# Fitting a nanobody to the helix and loops of an SRPBCC protein

The surface in question is a largely hydrophobic stretch of helix, flanked by loops rich in leucine and proline, with an occasional arginine among them. It belongs to an SRPBCC family protein from Gammaproteobacteria, and the binder covering it is a 117-residue nanobody. Nothing here is measured: every structure and outcome is a computed prediction.

Target sequence: MTQRLQICETLPLPIDVAFARLADHQRLGAALGVPVKRTRDGEGDVNGLGSVRTIGFRPLEVDETITRFDPPSRIDYRISRGSPLRDHRASIIFSANGNATEVTWNIEFDTTPRLLGPVVNRALGLGLRHALRKIGRSA

Starting nanobody: QVQLQESGGGLVQPGGSLRLSCAASGSISSLWVLGWYRQAPGKQRELVAAIFYIGIIDYADSVKGRFTISRDNAKNTVYLQMNSLKPEDTAVYYCTAYSSLRNRLYWGQGTQVTVSS

In silico complex, binder last:
Amino acid sequence: MTQRLQICETLPLPIDVAFARLADHQRLGAALGVPVKRTRDGEGDVNGLGSVRTIGFRPLEVDETITRFDPPSRIDYRISRGSPLRDHRASIIFSANGNATEVTWNIEFDTTPRLLGPVVNRALGLGLRHALRKIGRSA
Amino acid sequence: QVQLQESGGGLVQPGGSLRLSCAASGSISSLWVLGWYRQAPGKQRELVAAIFYIGIIDYADSVKGRFTISRDNAKNTVYLQMNSLKPEDTAVYYCTAYSSLRNRLYWGQGTQVTVSS
């Protein structure tokens, strides 16, 4: 069962600021309220293409790898280790709207336990929307 | 393997309260999500509440404000406090646990909750 999630939020931030905040792995982790560390630096930008963030605590850690990094408009990533989510892919798309930024966050994944998928989908939606609002309000 | 033992079901009048408990044992260090599902006669099994090991909690809309999920990590027990019970809450309630290491969703045997009108 493929799960699809789209979150749309307008952040009261210029696009370069919104992009930089969401690109920063540790800042994103703080907004989500979960432990995040960068465990591999990206090429050119330490949070950019090929960078890896490790989320959570052992033995439940998950790695996410940045697969596309196009400042200021787009970040793609995927789960690369540790999660039961199959065929996971995600994009964060930034569009200027005056002095604000429209953020569209798309996530797709499958789960083997059929009933797990909707629970994970709802939890991600709640957590990511909260994190976006927090990032938009912080200085 | 994970074993789930439920308790606390029963018969209650509308407006009453019950507290369900679910003790988890076995290979429990990898439990990513703990929760409760319910199934009423003639209906599909539905999520009631879930709690993730990182603290995220999700409730079905039909129980928000009336039910509270919580956990005691020292006892590996999850609780469902059910207040303001309605006849529509009558169902078999199942404890569930998802193990990320086993990639498997485990189920308790279920406990009957009956709210008589």
């Amino acid at each position: 069962m493929t799960q699809r999630l789209q979150i749309c939020e307008t952040l009261p931030l210029p696009i370069d600021v919104a992009f930089a905040r969401l690109a920063d792995h540790q800042r994103l982790g703080a907004a989500l309220g979960v432990p995040v560390k960068r465990t591999r630096d990206g090429e050119g930008d330490v949070n950019g293409l090929g960078s890896v963030r490790t989320i959570g605590f052992r033995p439940l850690e998950v790695d996410e790898t940045i697969t596309r990094f196009d400042p200021p408009s787009r970040i793609d990533y995927r789960i690369s280790r540790g999660s039961p989510l199959r065929d996971h892919r995600a994009s964060i798309i930034f569009s200027a709207n005056g002095n604000a930024t429209e953020v569209t966050w798309n996530i797709e994944f499958d789960t083997t336990p059929r009933l797990l998928g909707p629970v994970v989908n709802r939890a991600l939606g709640l957590g990511l929307r909260h994190a976006l609002r927090k990032i938009g309000r912080s200085a | 393997q994970v074993q789930l033992q439920e308790s606390g079901g029963g018969l209650v009048q509308p407006g009453g309260s019950l507290r369900l408990s679910c003790a988890a044992s076995g290979s429990i260090s990898s439990l990513w999500v703990l929760g409760w599902y319910r199934q009423a006669p003639g209906k599909q099994r539905e999520l009631v509440a879930a709690i993730f090991y990182i603290g995220i909690i999700d409730y079905a809309d039909s129980v928000k404000g009336r039910f509270t999920i919580s956990r005691d990590n020292a006892k590996n027990t999850v609780y469902l406090q059910m207040n303001s019970l309605k006849p529509e809450d009558t169902a078999v309630y199942y404890c569930t646990a998802y193990s990320s290491l086993r990639n498997r969703l485990y189920w308790g045997q279920g406990t009957q909750v009956t709210v008589s009108s």

Numbering is sequential along each chain and follows no antibody scheme. At the start, the nanobody's CDR2 lies across the target helix around Val119, Arg122 and Ala123, while CDR3 meets the target loops at Pro84 and Pro113. Framework residues cover the target's Leu115. Each design edits the running best, which is initially the starting nanobody.

## 1. F52V

The binder's Phe52, in CDR2, rests on Val119, Val120 and Ala123 of the target helix. F52V leaves the nanobody a stronger predicted binder and becomes the running best.

Valine touches the same residues, but the pose shifts. The binder's Trp32 trades Val120 for the target's Val62, Gly82 and Ser83, and framework Tyr37 lets go of Leu115. The smaller side chain probably lets CDR2 settle differently against the helix.

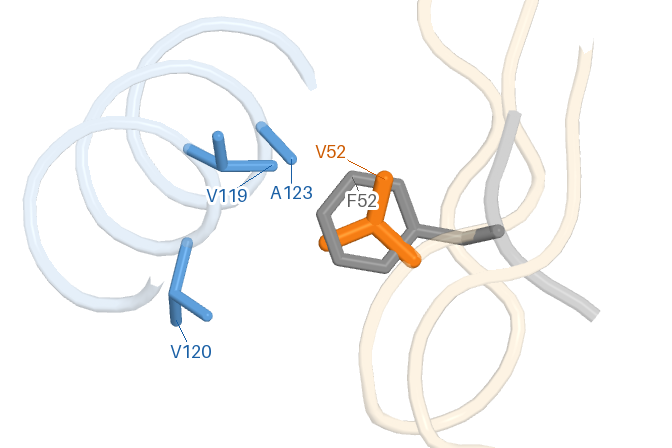
F52V beside target Val119, Val120 and Ala123, with the old side chain gray, the new one orange and target residues blue. The close-ups each come from a single predicted structure, whose polar contacts are dashed; some don't hold up in repeat predictions, and the text doesn't count them.

## 2. Y53L+Y98R

The binder's Tyr53 now nestles among the target's Val62, Pro84, Leu85, Val120 and Leu124 and hydrogen-bonds to Ser83. Tyr98, in CDR3, lies against the target's Pro113 and Leu116. Relative to the running best, Y53L+Y98R makes the predicted interaction far weaker.

The variant cannot be placed reliably on the target. Losing both rings and putting a charge on a nonpolar patch could explain this, though neither edit can be blamed alone.

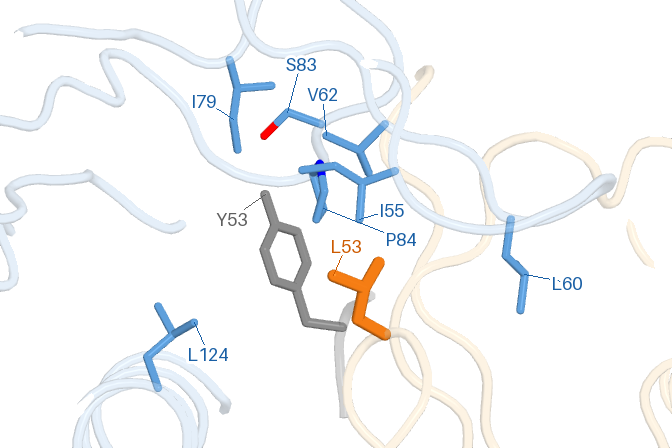
Y53L with target residues including Val62, Ser83, Pro84 and Leu124.

## 3. I56T

The binder's Ile56, in CDR2, touches Ala123 and Leu124 on the target helix. In the I56T variant, predicted recognition of the target is much poorer.

No dependable pose emerges. Threonine is smaller and more polar, and this particular CDR2 arrangement may rely on isoleucine's hydrophobic contact.

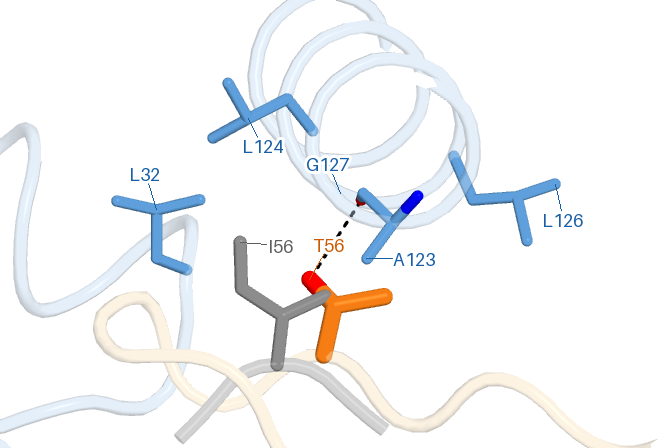
I56T with target Ala123, Leu124, Leu126 and Gly127.

## 4. Y53W+I54L+D58V

In CDR2, Tyr53 occupies its hydrophobic site near the target's Pro84, Ile54 touches the target's Ile55 and Val62, and Asp58 forms a salt bridge with Arg122. If the binder acquires Y53W+I54L+D58V, the complex is expected to be much more stable. All three edits carry forward.

Trp53 lies against the target's Ile55, Leu60 and Val62 and hydrogen-bonds to the Leu60 backbone. Leu54 reaches Val34, and Val58 sits against Arg122 and Ala123. The binder's Tyr37 also regains Leu115. Better nonpolar fit may outweigh the lost salt bridge, but the credit belongs to the set.

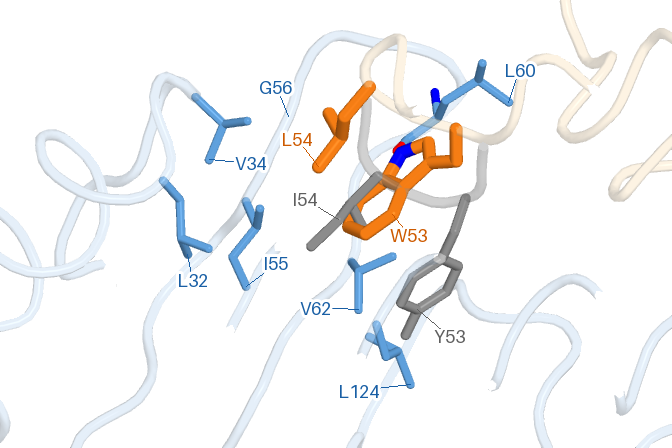
Y53W and I54L with target Val34, Ile55, Leu60 and Val62.

## 5. L54R+I56E+S100D

The binder's Leu54 touches the target's Val34, Ile56 touches Ala123, and Ser100 in CDR3 only grazes Leu60. L54R+I56E+S100D comes out about level in predicted affinity, so the running best stays.

The new charged side chains merely brush the target, at Gly33, Ala123 and Leu60 respectively. Elsewhere, the binder's Trp32 loses contacts while Val33, Leu47 and Asn103 gain some. The charges may be tolerated because they can stay near solvent.

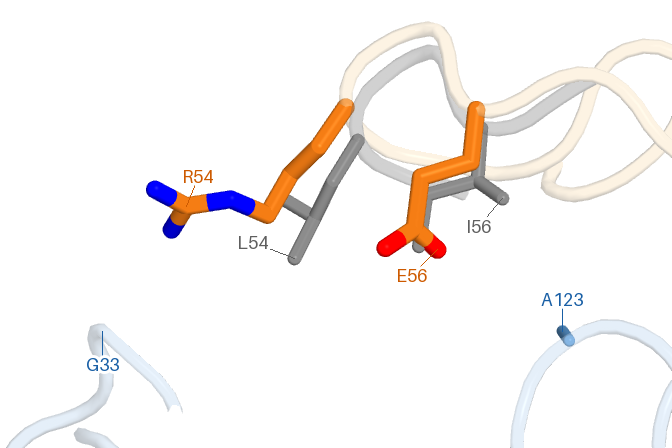
L54R and I56E near target Gly33 and Ala123, with the old binder laid onto the new pose.

## 6. I56T+N103D

The binder's Ile56 rests on Ala123, and Asn103 in CDR3 skims the target's Thr112 and Pro113. The computed verdict on I56T+N103D is a gain, and both edits join the running best.

Thr56 keeps the Ala123 contact. Asp103 lightly touches Thr112 and the target's Arg86, whose positive charge may attract it. I56T alone fared badly in design 3, so either the remodelled CDR2 now accommodates threonine or Asp103 makes up for it.

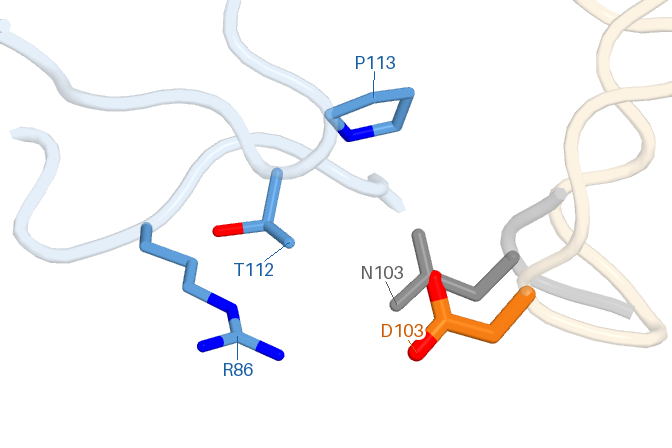
N103D with target Arg86, Thr112 and Pro113.

## 7. W53Y+L54I+V58D

These edits restore the starting residues at three CDR2 positions. Beforehand, Trp53 contacts the target's Ile55, Leu60 and Val62, Leu54 contacts Val34, and Val58 contacts Arg122 and Ala123. W53Y+L54I+V58D leaves the nanobody a far weaker predicted binder.

The pose shifts, with Tyr53 hydrogen-bonding to the target's Glu64 and Ile54 moving toward Leu124 and Leu128. Asp58 recovers the salt bridge to Arg122, but the binder's Tyr59 loses its backbone hydrogen bond to that residue. New polar contacts apparently cannot replace the fit of the set from design 4.

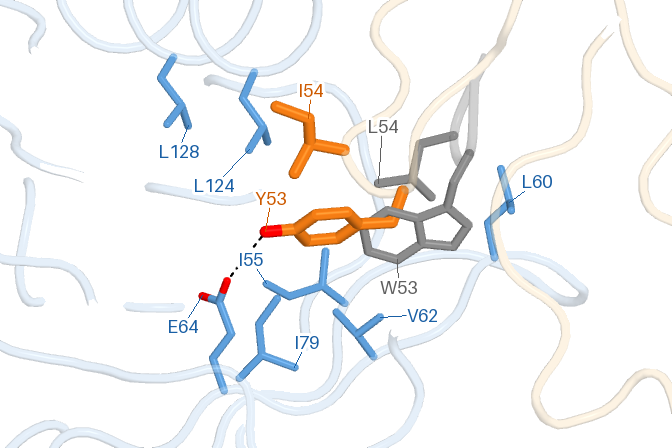
W53Y and L54I with target Ile55, Val62, Glu64, Leu124 and Leu128.

## 8. V58K

The binder's Val58 sits against the target's Arg122 and Ala123. Compared with the running best, V58K makes the modelled interaction far weaker.

The prediction settles on no trustworthy pose. Lysine would bring a long, positively charged side chain next to Arg122, so repulsion and crowding are both plausible causes.

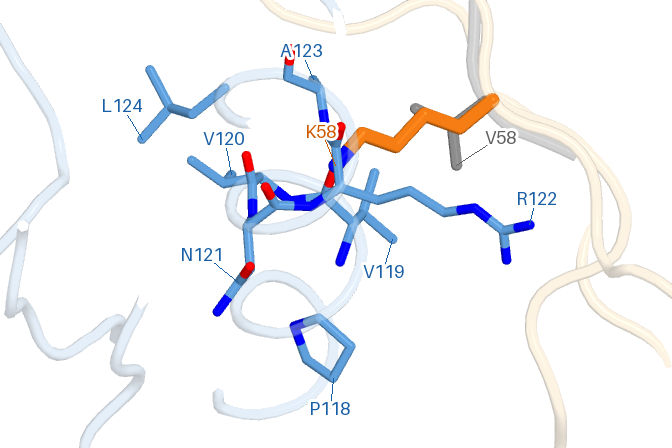
V58K near target Val119, Arg122 and Ala123, with the variant laid onto the earlier design's pose.

## 9. D103Y

The binder's Asp103 makes light contact with the target's Arg86 and Thr112. In the D103Y variant, recognition is predicted to be poorer.

Tyrosine only skims Thr112 and Pro113, and the contact with Arg86 disappears. The edit seems to give up a useful charge without finding a surface for the ring.

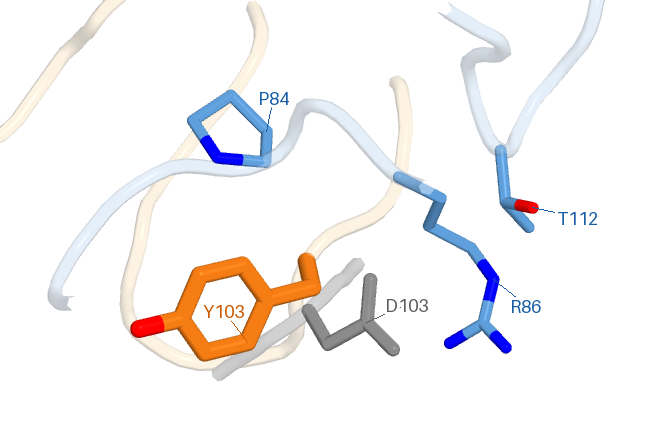
D103Y with target Pro84, Arg86 and Thr112.

## 10. V52A+D103G

The binder's Val52 rests on the target's Ala123, while Asp103 lies near Arg86 and Thr112. With V52A+D103G, the complex is expected to be much less stable.

Ala52 hardly reaches Val119 and Ala123, and Gly103 keeps only a faint contact with Thr112. The binder's Val33 and Thr56 gain contacts along the helix, apparently too little to compensate. Looser packing, the missing charge or both could be responsible.

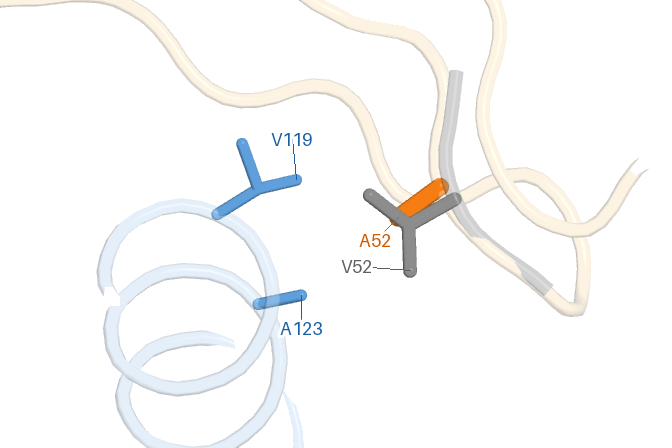
V52A with target Val119 and Ala123.

## 11. L105R

The binder's Leu105, in CDR3, lies against the target's Pro113. L105R brings a large loss in predicted affinity.

The variant has no convincing placement on the target. Pro113 and nearby Leu115 and Leu116 form a nonpolar patch, which probably offers arginine's charge nothing to pair with.

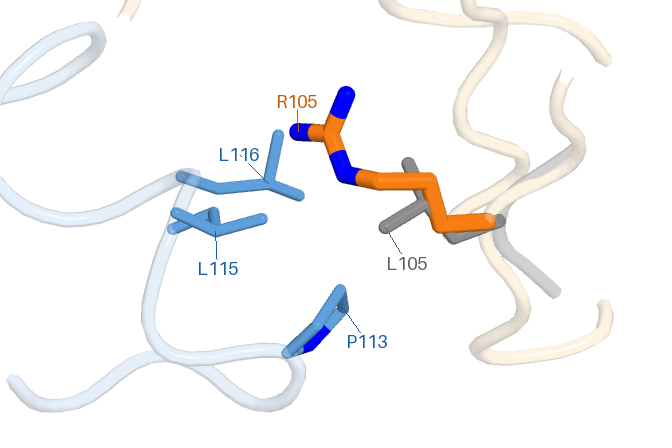
L105R near target Pro113, Leu115 and Leu116, with the variant laid onto the earlier design's pose.

## 12. T56I+V58D

The binder's Thr56 touches the target's Ala123, and Val58 touches both Arg122 and Ala123. For T56I+V58D, the computed verdict is a large loss.

Ile56 adds a contact with Gly127. Asp58 forms the Arg122 salt bridge and touches Leu126, but no longer meets Ala123. As in design 7, the salt bridge accompanies a worse result, perhaps because aspartate is costly to bury against this helix. Neither design isolates that edit.

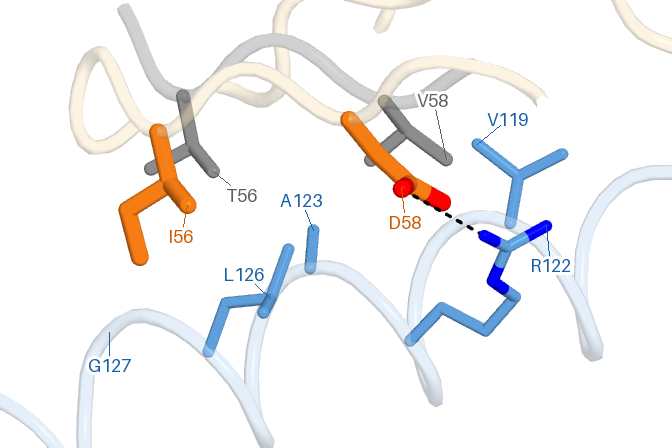
V58D and T56I with target Arg122, Ala123, Leu126 and Gly127.

## 13. Y98H

The binder's Tyr98 spans the target's Pro84, Pro113 and Leu116. Y98H leaves the nanobody a weaker predicted binder.

Histidine holds on to Pro84 and Leu116 but loses Pro113. Its smaller, more polar ring probably covers this nonpolar site less well.

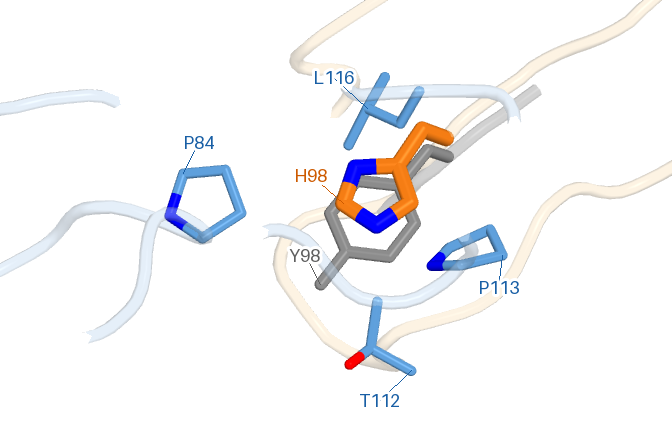
Y98H with target Pro84, Thr112, Pro113 and Leu116.

## 14. L54F

The binder's Leu54 touches Val34 in a target loop. Relative to the running best, L54F makes the predicted interaction stronger, and the edit carries forward.

Phe54 lies on Ala123 and Leu124 of the helix. Its neighbour Trp53 leaves the target's Ile55 and Val62, gives up its hydrogen bond to Leu60, and settles against Pro84, Leu85 and Val120. Position 54 tolerated arginine in design 5, so the gain may reflect a new opportunity, with both rings fitting against the helix.

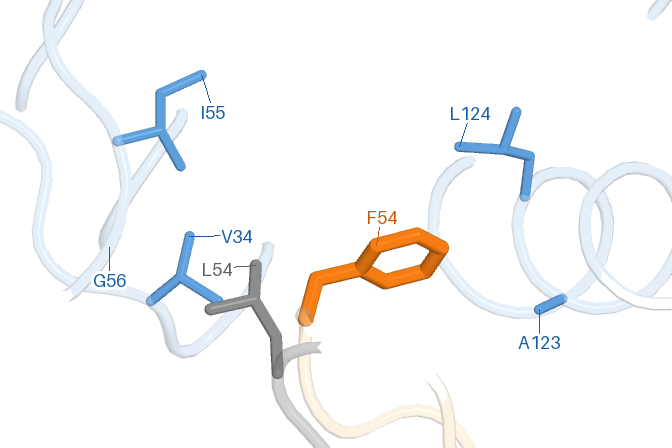
L54F with target Val34, Ile55, Ala123 and Leu124.

## 15. V52I

The binder's Val52 sits on the target's Ala123. In the V52I variant, predicted recognition is much poorer.

Isoleucine still touches Ala123, but the binder's Phe54 no longer does. The extra carbon may crowd a snug spot, although that small contact change hardly explains so large a drop.

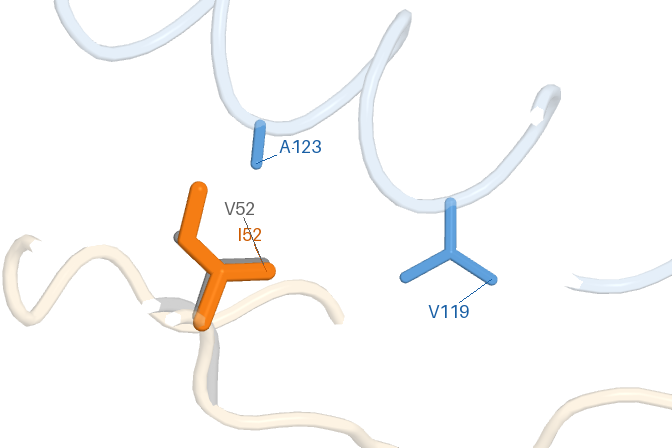
V52I with target Val119 and Ala123.

## 16. V52P+Y98F

The binder's Val52 contacts the target's Ala123, and Tyr98 contacts Pro84, Pro113 and Leu116. Should the binder acquire V52P+Y98F, the complex is expected to be less stable.

Both replacements keep those contacts, and CDR2 even gains a few. The binder's Asp103, however, loses a hydrogen bond it makes to Thr112 in the running best. Proline may constrain the backbone, or the tyrosine hydroxyl may matter, but the contacts cannot settle which.

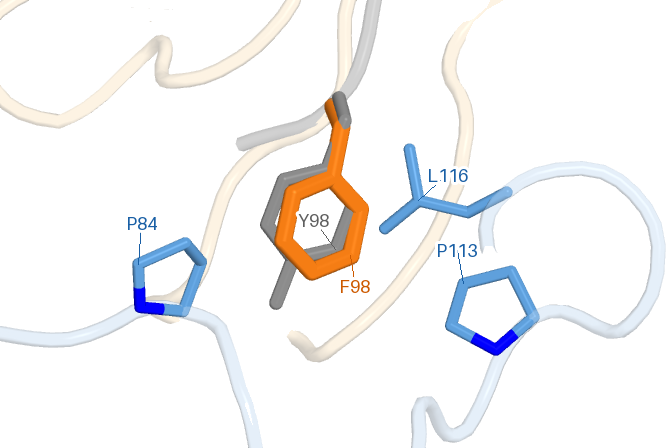
Y98F with target Pro84, Pro113 and Leu116.

## 17. L105W

The binder's Leu105 now touches the target's Pro113 and Leu115. L105W gives a steep fall in predicted affinity.

Tryptophan contacts Leu115 and Leu116 but misses Pro113. Meanwhile, the binder's Val33 loses Leu116, Leu47 loses Val119, and Tyr37 loses its hydrogen bond to the Leu115 backbone. The bulky ring seems to push this side of the interface apart. Together with design 11, this suggests the site wants a nonpolar residue of moderate size.

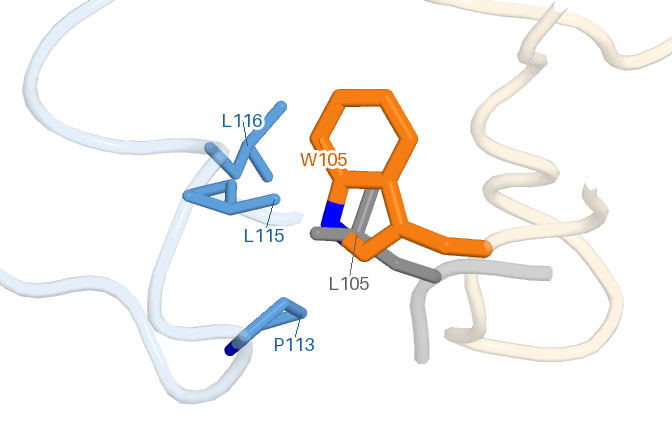
L105W with target Pro113, Leu115 and Leu116.

## 18. L31I

The binder's Leu31, in CDR1, just brushes the target's Leu60. The computed verdict on L31I is neutral, and the running best is unchanged.

Isoleucine makes the same glancing contact. At the rim of the interface, the difference in branching probably matters little.

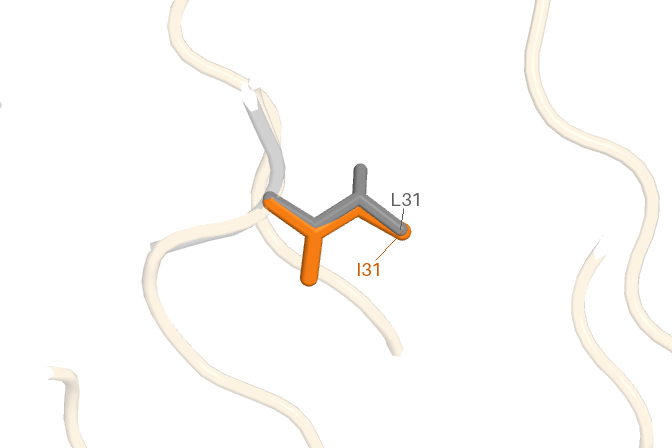
L31I, with no target residue close enough to be drawn.

## The best design

Design 14 is the overall best. It differs from the start by F52V+Y53W+I54F+I56T+D58V+N103D and is predicted to bind far better, with a confidently modelled interface.

Final nanobody: QVQLQESGGGLVQPGGSLRLSCAASGSISSLWVLGWYRQAPGKQRELVAAIVWFGTIVYADSVKGRFTISRDNAKNTVYLQMNSLKPEDTAVYYCTAYSSLRDRLYWGQGTQVTVSS

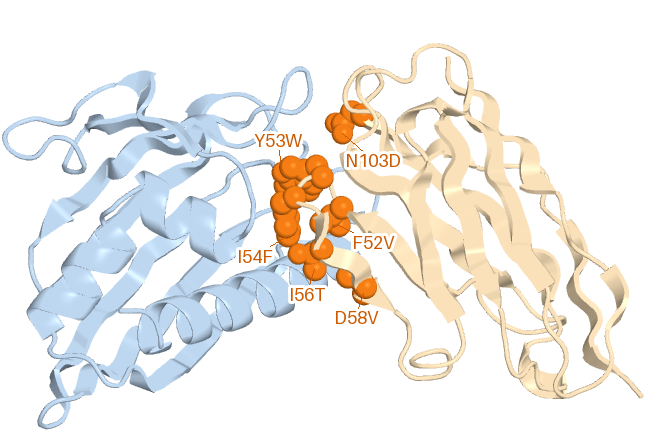
The final complex, with the target pale blue, the binder pale orange and side chains that differ from the start as orange spheres.

## What this target wants

The predictions favor a closely fitted, mostly hydrophobic CDR2 against the target helix. Valine at binder position 52 suits Ala123, while phenylalanine and isoleucine do worse, as do the combinations containing alanine or proline. Trp53 covers the target's Pro84, Leu85 and Val120, and Phe54 covers Ala123 and Leu124. Compact, uncharged Thr56 and Val58 complete this face, though threonine's value depends on the accompanying residues.

In CDR3, the predictions favor tyrosine at 98 across the target's Pro84, Pro113 and Leu116, and leucine at 105 against Pro113 and Leu115. Aspartate suits position 103, where the final model shows a salt bridge to Arg86 and a hydrogen bond to Thr112. Unedited binder residues support these contacts: Trp32 lies on the target's Leu60 and Pro84, Tyr37 and Trp107 hold Leu115, and Tyr59 and Asp61 engage Arg122.

The predictions disfavor extra bulk at binder positions 52 and 105, positive charge at 58 and 105, and a smaller, more polar ring at 98. They also give no support to putting aspartate back at 58 for the sake of its salt bridge. On this surface, a close nonpolar fit appears to matter most, with charge pairs best kept to the edges.